# Designing a minibinder against ribosomal protein bS6

The target is small ribosomal subunit protein bS6 from a Deltaproteobacteria bacterium.

Target sequence: MLRDYESMVLVTPDLDPEGAKGVIEEIRELVGSAGGEVVRVEEWGLRDLAYPIRKKTRAYYFVLYFRAPGDFVREYERALELKEPVLRYLTIRLEKGIPEPQGEETCSTSTG

Starting binder: QKFYSWEEAEKILKKMAKELGIEVDFGDKDYLKELFQLVSKLQSDLSKEERIFFKIFVAHFYFQLQ

A model of the two together, with the target as the first chain:
Amino acid sequence: MLRDYESMVLVTPDLDPEGAKGVIEEIRELVGSAGGEVVRVEEWGLRDLAYPIRKKTRAYYFVLYFRAPGDFVREYERALELKEPVLRYLTIRLEKGIPEPQGEETCSTSTG
Amino acid sequence: QKFYSWEEAEKILKKMAKELGIEVDFGDKDYLKELFQLVSKLQSDLSKEERIFFKIFVAHFYFQLQ
């Protein structure tokens, strides 16, 4: 039985944008290996942290919306703990499904 | 993007949660997860940038408990 999840993942600023996206692709593969699917990824970009984490003051913010077996979430979080570039994560179950995108989402970084 | 000081954001989130009858306990991971989901549910009342800001803010309280 597949459940809907939202997972915010903070990735080390020490990677370039391609490296950070590579971490997310590894996570997508992890979800897929469990019979799940990452439905959408919101990339919020490189942003300041509210306070230093592992001596970093910024991080790449990603929010993954995915479907996966309910008993997979524990394994998912354990796998994220083992990913050195992942600074922090927060995962919640969505009871009302994955929300529609709010306004325009873009991955373009042509100006920055 | 910054909209509010940390103190202003805390007041706003507490007010929003209180108006919806949701308990606010920034020292409890379960309540912080509920608050994080609340921000998503209120997206019709918040701009996209406000939603991002408040989710980041709540998440940082959650991260302090690890």
């Amino acid at each position: 039985m597949l459940r809907d999840y939202e997972s915010m993942v903070l990735v080390t600023p020490d990677l370039d944008p391609e490296g950070a996206k590579g971490v997310i692709e590894e996570i997508r593969e992890l979800v897929g290996s469990a019979g799940g699917e990452v439905v959408r990824v919101e990339e919020w970009g490189l942003r300041d942290l509210a306070y230093p984490i592992r001596k970093k003051t910024r991080a790449y913010y990603f929010v993954l919306y995915f479907r996966a077996p309910g008993d997979f979430v524990r394994e998912y979080e354990r796998a994220l703990e083992l990913k050195e570039p992942v600074l922090r994560y927060l995962t919640i179950r969505l009871e009302k499904g994955i929300p529609e995108p709010q306004g325009e989402e873009t991955c373009s970084t042509s100006t920055g | 993007q910054k909209f509010y000081s940390w103190e202003e954001a805390e007041k706003i989130l507490k007010k929003m949660a209180k108006e919806l009858g949701i308990e606010v306990d920034f020292g409890d991971k379960d309540y912080l997860k509920e608050l994080f989901q609340l921000v998503s549910k209120l997206q019709s009342d918040l701009s996209k940038e406000e939603r991002i800001f408040f989710k980041i803010f709540v998440a940082h309280f959650y991260f302090q408990l690890q």

Every structure and binding outcome here is a computed prediction, with nothing measured experimentally.

## Step 1

Q: Binder F63, in helix 3, rests against target L10, R88 and Y89. Is the F63N variant predicted to bind better than the starting design?

A: No, it is predicted to be far worse. Asparagine touches R88 and hydrogen-bonds to the Y89 backbone but loses L10. A small amide probably cannot replace the ring's nonpolar surface.

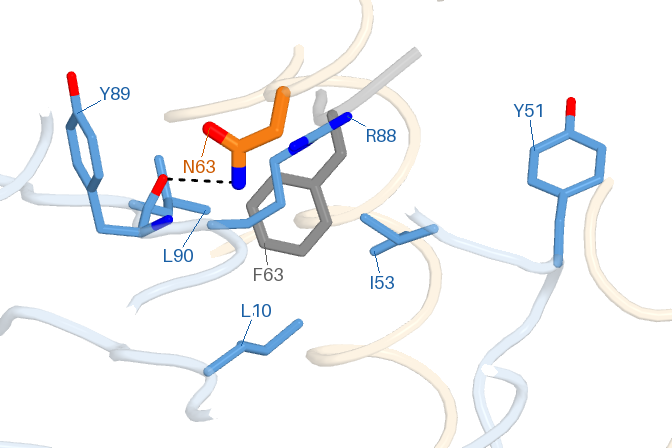
F63N near target L10, R88 and Y89, with the old side chain gray, the new one orange and the target's residues blue. Only one of the repeated predictions is pictured each time, with dashes for its possible hydrogen bonds; some don't hold up in repeat predictions, and the text doesn't count them.

## Step 2

Q: Binder K2 has no steady target contact, I56 touches target W44 and Y61, A59 meets M8, and F63 covers L10, R88 and Y89. Do K2Y, I56V, A59V and F63W together improve or worsen predicted binding?

A: They worsen it sharply, and the binder cannot be placed reliably. Crowding at positions 59 and 63 is plausible, but no edit can be singled out.

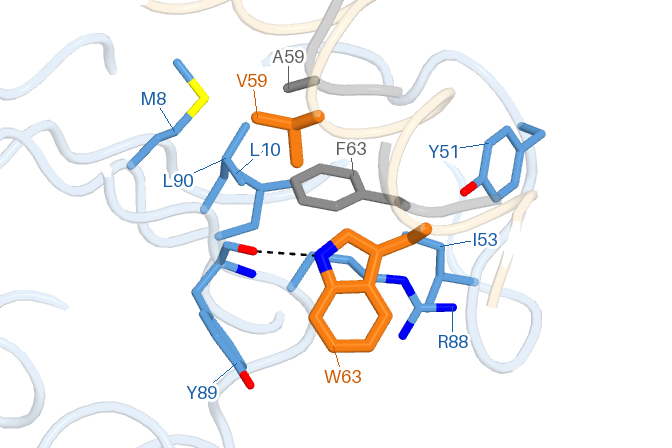
F63W and A59V near target M8, L10 and R88.

## Step 3

Q: Binder A59, in helix 3, touches only target M8. Which way does predicted affinity move with A59F?

A: Steeply downward. The ring adds target L10, R88, Y89 and L90, but binder K33 and H60 lose hydrogen bonds to the target backbone. The extra bulk likely shifts the binder's seating.

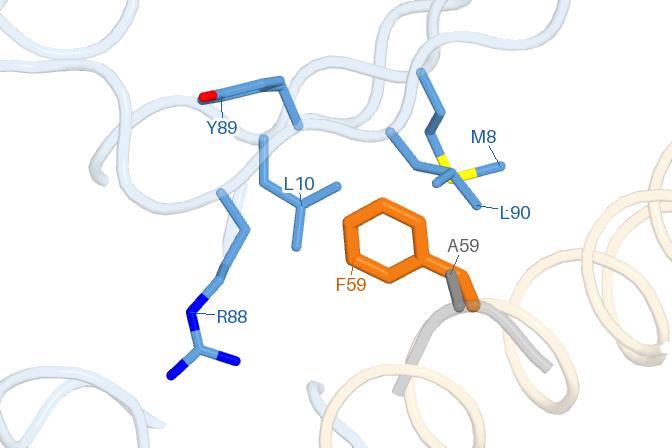
A59F beside target M8, L10 and L90.

## Step 4

Q: Binder F63 lies on target L10, R88 and Y89. Is predicted binding preserved, improved or reduced following F63M?

A: Greatly reduced. Methionine keeps L10 and R88 but loses Y89. Hydrophobicity alone seems insufficient, suggesting that the flat, rigid ring matters.

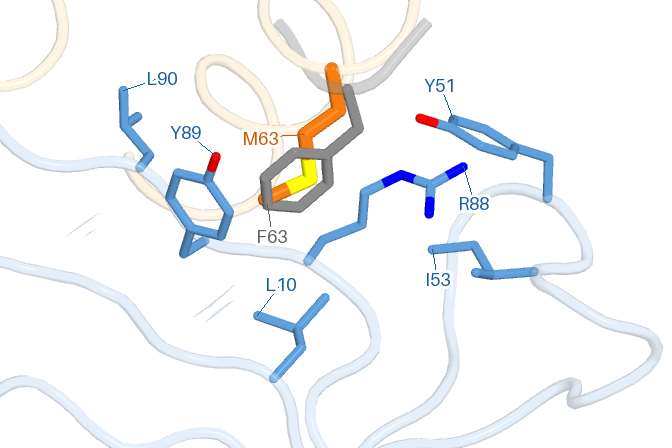
F63M beside target L10, R88 and Y89.

## Step 5

Q: Binder R51, in helix 3, forms a salt bridge with target E42 and a hydrogen bond to Q102. Is R51K predicted to give a better binder?

A: No, a comparable one. Lysine holds no steady contact, so those links apparently add little here. The starting design remains the running best.

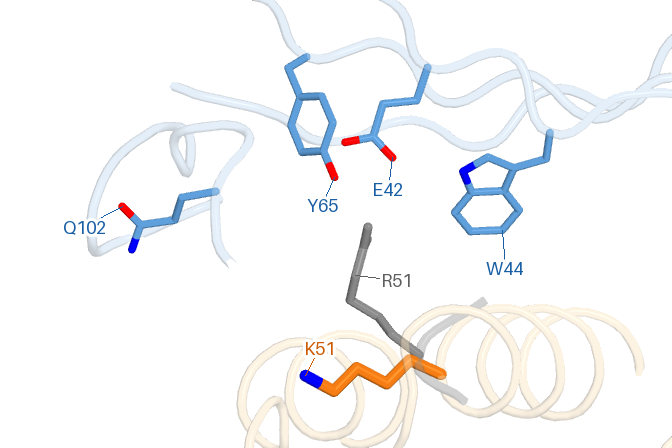
R51K near target E42 and Q102.

## Step 6

Q: Binder H60, in helix 3, touches target L49, A50, Y51 and Y61, hydrogen-bonding to A50 and Y51. Does H60D improve or worsen predicted binding?

A: Neither; it looks neutral and is not kept. Aspartate touches only A50. New contacts elsewhere, including binder F63 with target M8, may compensate.

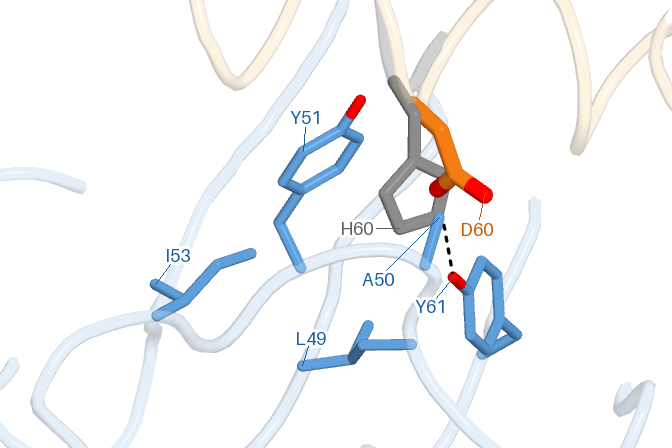
H60D near target A50, Y51 and Y61.

## Step 7

Q: Binder S40, in helix 2, hydrogen-bonds to target E6. Where does S40T take the predicted affinity?

A: Upward, and this becomes the running best. Threonine keeps the bond and reaches target P99, while binder Q37 bonds to the backbone of target R93 and E95. The added methyl probably supplies packing without sacrificing the hydroxyl.

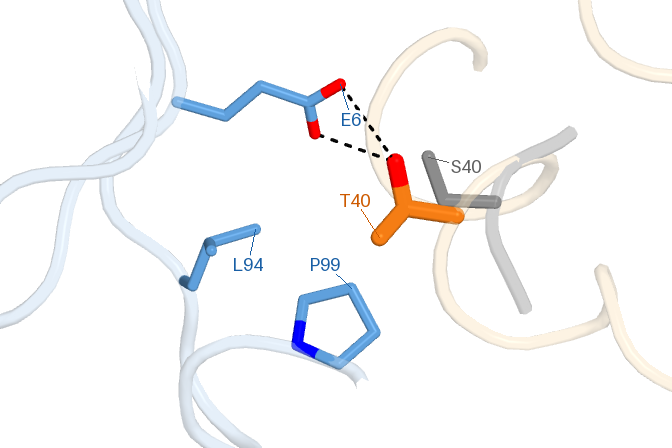
S40T beside target E6, L94 and P99.

## Step 8

Q: Binder K33 and Q37 grip the target's T91–E95 stretch, L46 bonds through its backbone to target Q102, and I52 touches W44. Is predicted binding preserved, improved or reduced following K33Q, Q37E, L46R and I52L?

A: Much reduced. Q33 keeps its contacts and L52 adds target R47, but E37 loses the bond to R93 and R46 loses Q102. Binder K41 also nears the like-charged target K96. The blame cannot be divided.

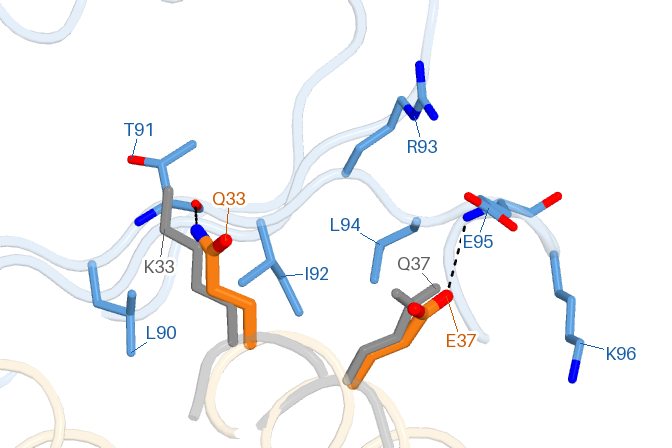
Q37E and K33Q along target T91 to E95.

## Step 9

Q: Binder K18 and L20, in helix 1, lack steady target contacts. F36 touches target E6, M8, L90 and I92, and H60 meets A50, Y51 and Y61. Do K18S, L20Y, F36M and H60N make a better predicted binder?

A: Yes, and all four join the running best. S18 and Y20 stay off the interface, M36 touches only target I92, and N60 keeps only Y51. These thinner contacts do not explain the gain, and no single edit can claim it.

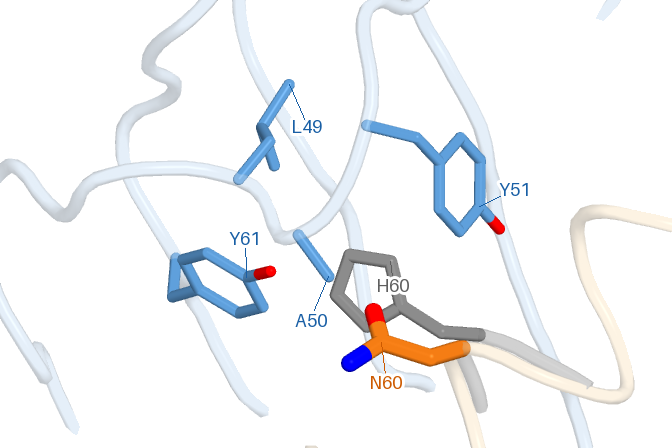
H60N near target A50, Y51 and Y61.

## Step 10

Q: Binder F63 now spans target M8, L10, R88, Y89 and L90. Does F63N improve or worsen predicted binding in this setting?

A: It worsens it greatly. Asparagine retains only R88, and helix 2 loses bonds to the backbone of target T91 and E95. The ring appears to steady the wider interface.

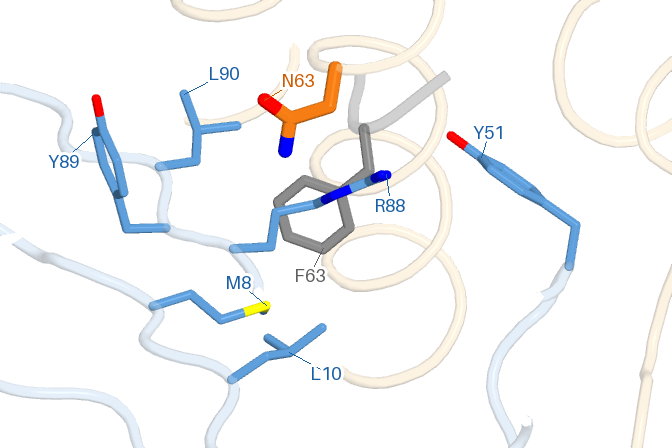
F63N near target M8, L10, R88 and L90.

## Step 11

Q: Binder Q37, in helix 2, hydrogen-bonds to the backbone of target E95. In which direction does Q37R move predicted affinity?

A: Upward, so R37 enters the running best. It lies against target I92 and bonds to the R93 backbone. Arginine's long stem and hydrogen-bonding tip likely suit a strand offering both nonpolar surface and exposed backbone.

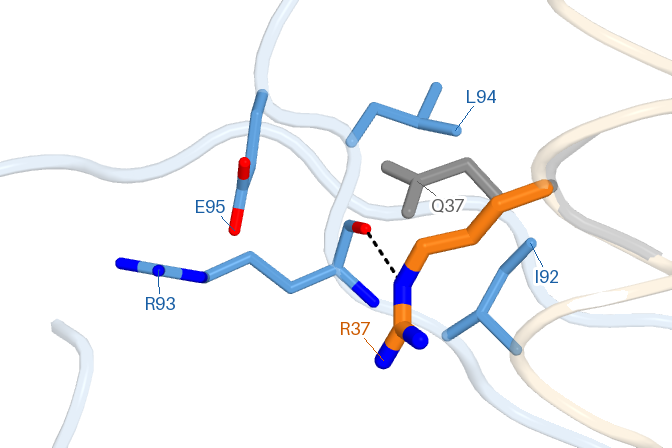
Q37R beside target I92, R93 and E95.

## Step 12

Q: Binder T40 bonds to target E6, K41 has no steady partner, R51 pairs with target E42 and E105, and I56 touches W44 and Y61. Is predicted binding preserved, improved or reduced following T40I, K41L, R51M and I56F?

A: Sharply reduced. L41 reaches target K96, but I40 cannot hydrogen-bond to E6, M51 loses both salt bridges, and F56 leaves W44. Any of these losses could contribute.

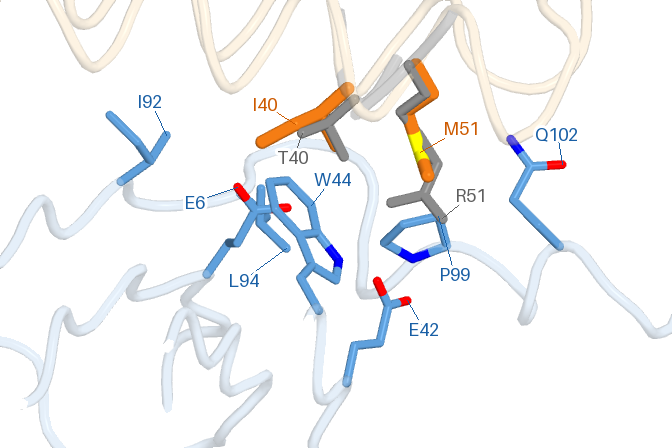
T40I and R51M near target E6, E42, P99 and Q102.

## Step 13

Q: Binder A59 still touches only target M8. Is A59F predicted to bind better than the running best?

A: No, far worse. The ring reaches target L10, R88 and L90, while binder F63 loses L10 and N60 loses target Y51. The two phenylalanines probably compete for one patch.

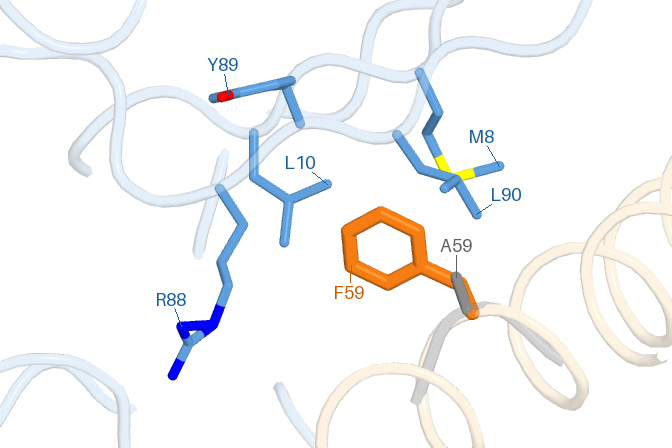
A59F among target M8, L10, R88 and L90.

## Step 14

Q: Binder K33 holds target T91 and I92, R51 pairs with E42 and E105, I52 touches W44, and F63 covers the patch around L10. Do K33N, R51E, I52L and F63N improve or worsen predicted binding?

A: They worsen it severely, leaving no trustworthy bound arrangement. F63N may suffice, given its record alone, and E51 could be repelled by the target's glutamates.

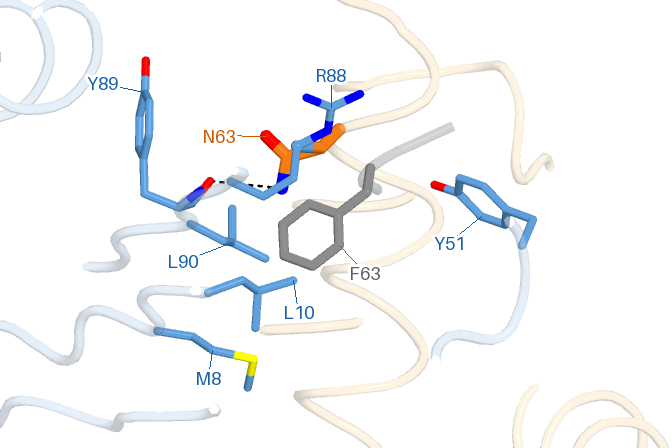
F63N near target L10, R88 and Y89.

## Step 15

Q: Binder K33, in helix 2, touches target I92 and bonds to the T91 backbone. Which way does K33R move predicted affinity?

A: Nowhere; it stays put, and K33 is retained. Arginine keeps I92 but loses the bond, perhaps offset by binder M36 reaching target L90.

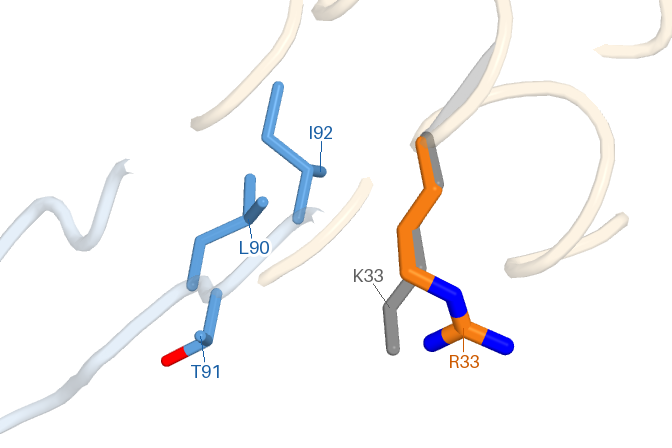
K33R beside target L90, T91 and I92.

## Step 16

Q: Binder M36 touches target I92, Q43 engages P99, E100 and Q102, N60 holds Y51, and Y62 rests on L90. Is predicted binding preserved, improved or reduced following M36L, Q43K, N60Y and Y62K?

A: Heavily reduced, and the binder's position becomes uncertain. Putting a charge beside the nonpolar target L90 might hurt, but the cause is unresolved.

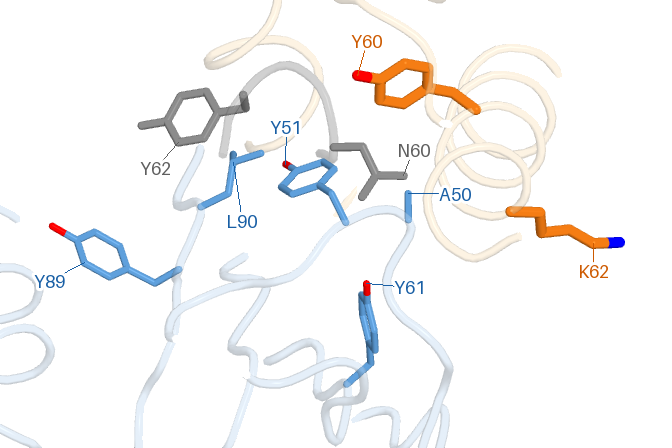
N60Y and Y62K near target Y51 and L90, with the variant laid onto the earlier design's pose.

## Step 17

Q: Binder K48, in helix 3, bonds to the backbone of target E104 and touches E105. Is the K48E variant predicted to be the better binder?

A: No, it is predicted comparable and is not kept. Glutamate merely grazes target Q102. Tolerance of a charge reversal suggests that this position contributes little.

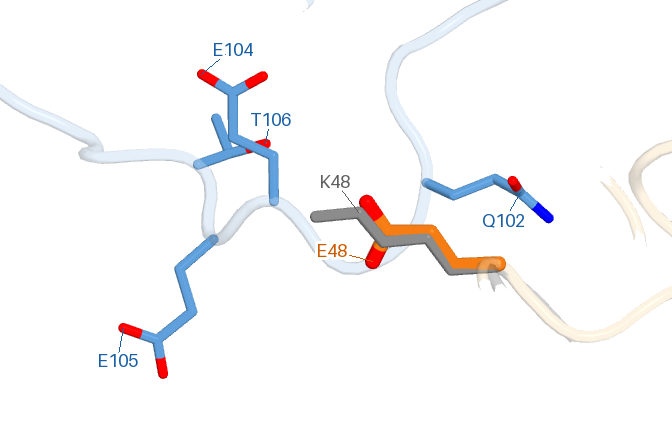
K48E near target Q102, E104 and E105.

## What this target wants

The best design comes from step 11. It carries K18S, L20Y, F36M, Q37R, S40T and H60N, and is predicted to bind far better than the start, with a confidently modelled interface.

Final binder: QKFYSWEEAEKILKKMASEYGIEVDFGDKDYLKELMRLVTKLQSDLSKEERIFFKIFVANFYFQLQ

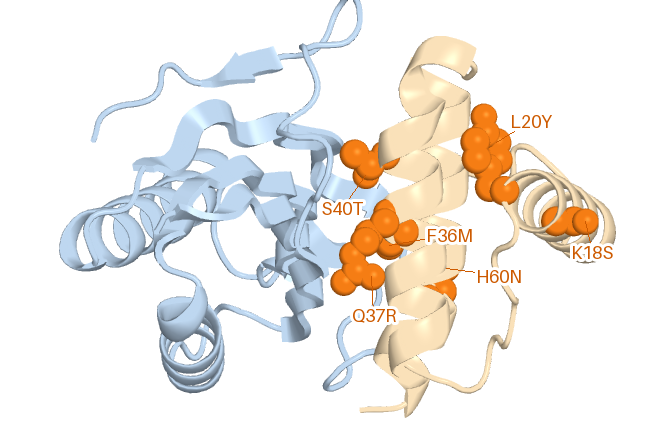
The final complex, with the target pale blue, the binder pale orange and side chains that differ from the start as orange spheres.

In binder helix 3, the predictions favor phenylalanine at 63, over target M8, L10 and R88–L90, with a small alanine beside it at 59. Binder I52 and I56 cover target W44, K55 pairs with E6, and Y62 rests on L90, though none of these is tested alone.

In helix 2, they favor threonine at 40, combining a hydroxyl for target E6 with a methyl near P99, and arginine at 37 along target I92 and R93. Binder positions 33, 48, 51 and 60 each tolerate a substitution that sheds contacts.

The edits to avoid are asparagine or methionine at 63 and phenylalanine at 59. More contacts do not guarantee stronger predicted binding, especially when a new side chain disturbs its neighbours.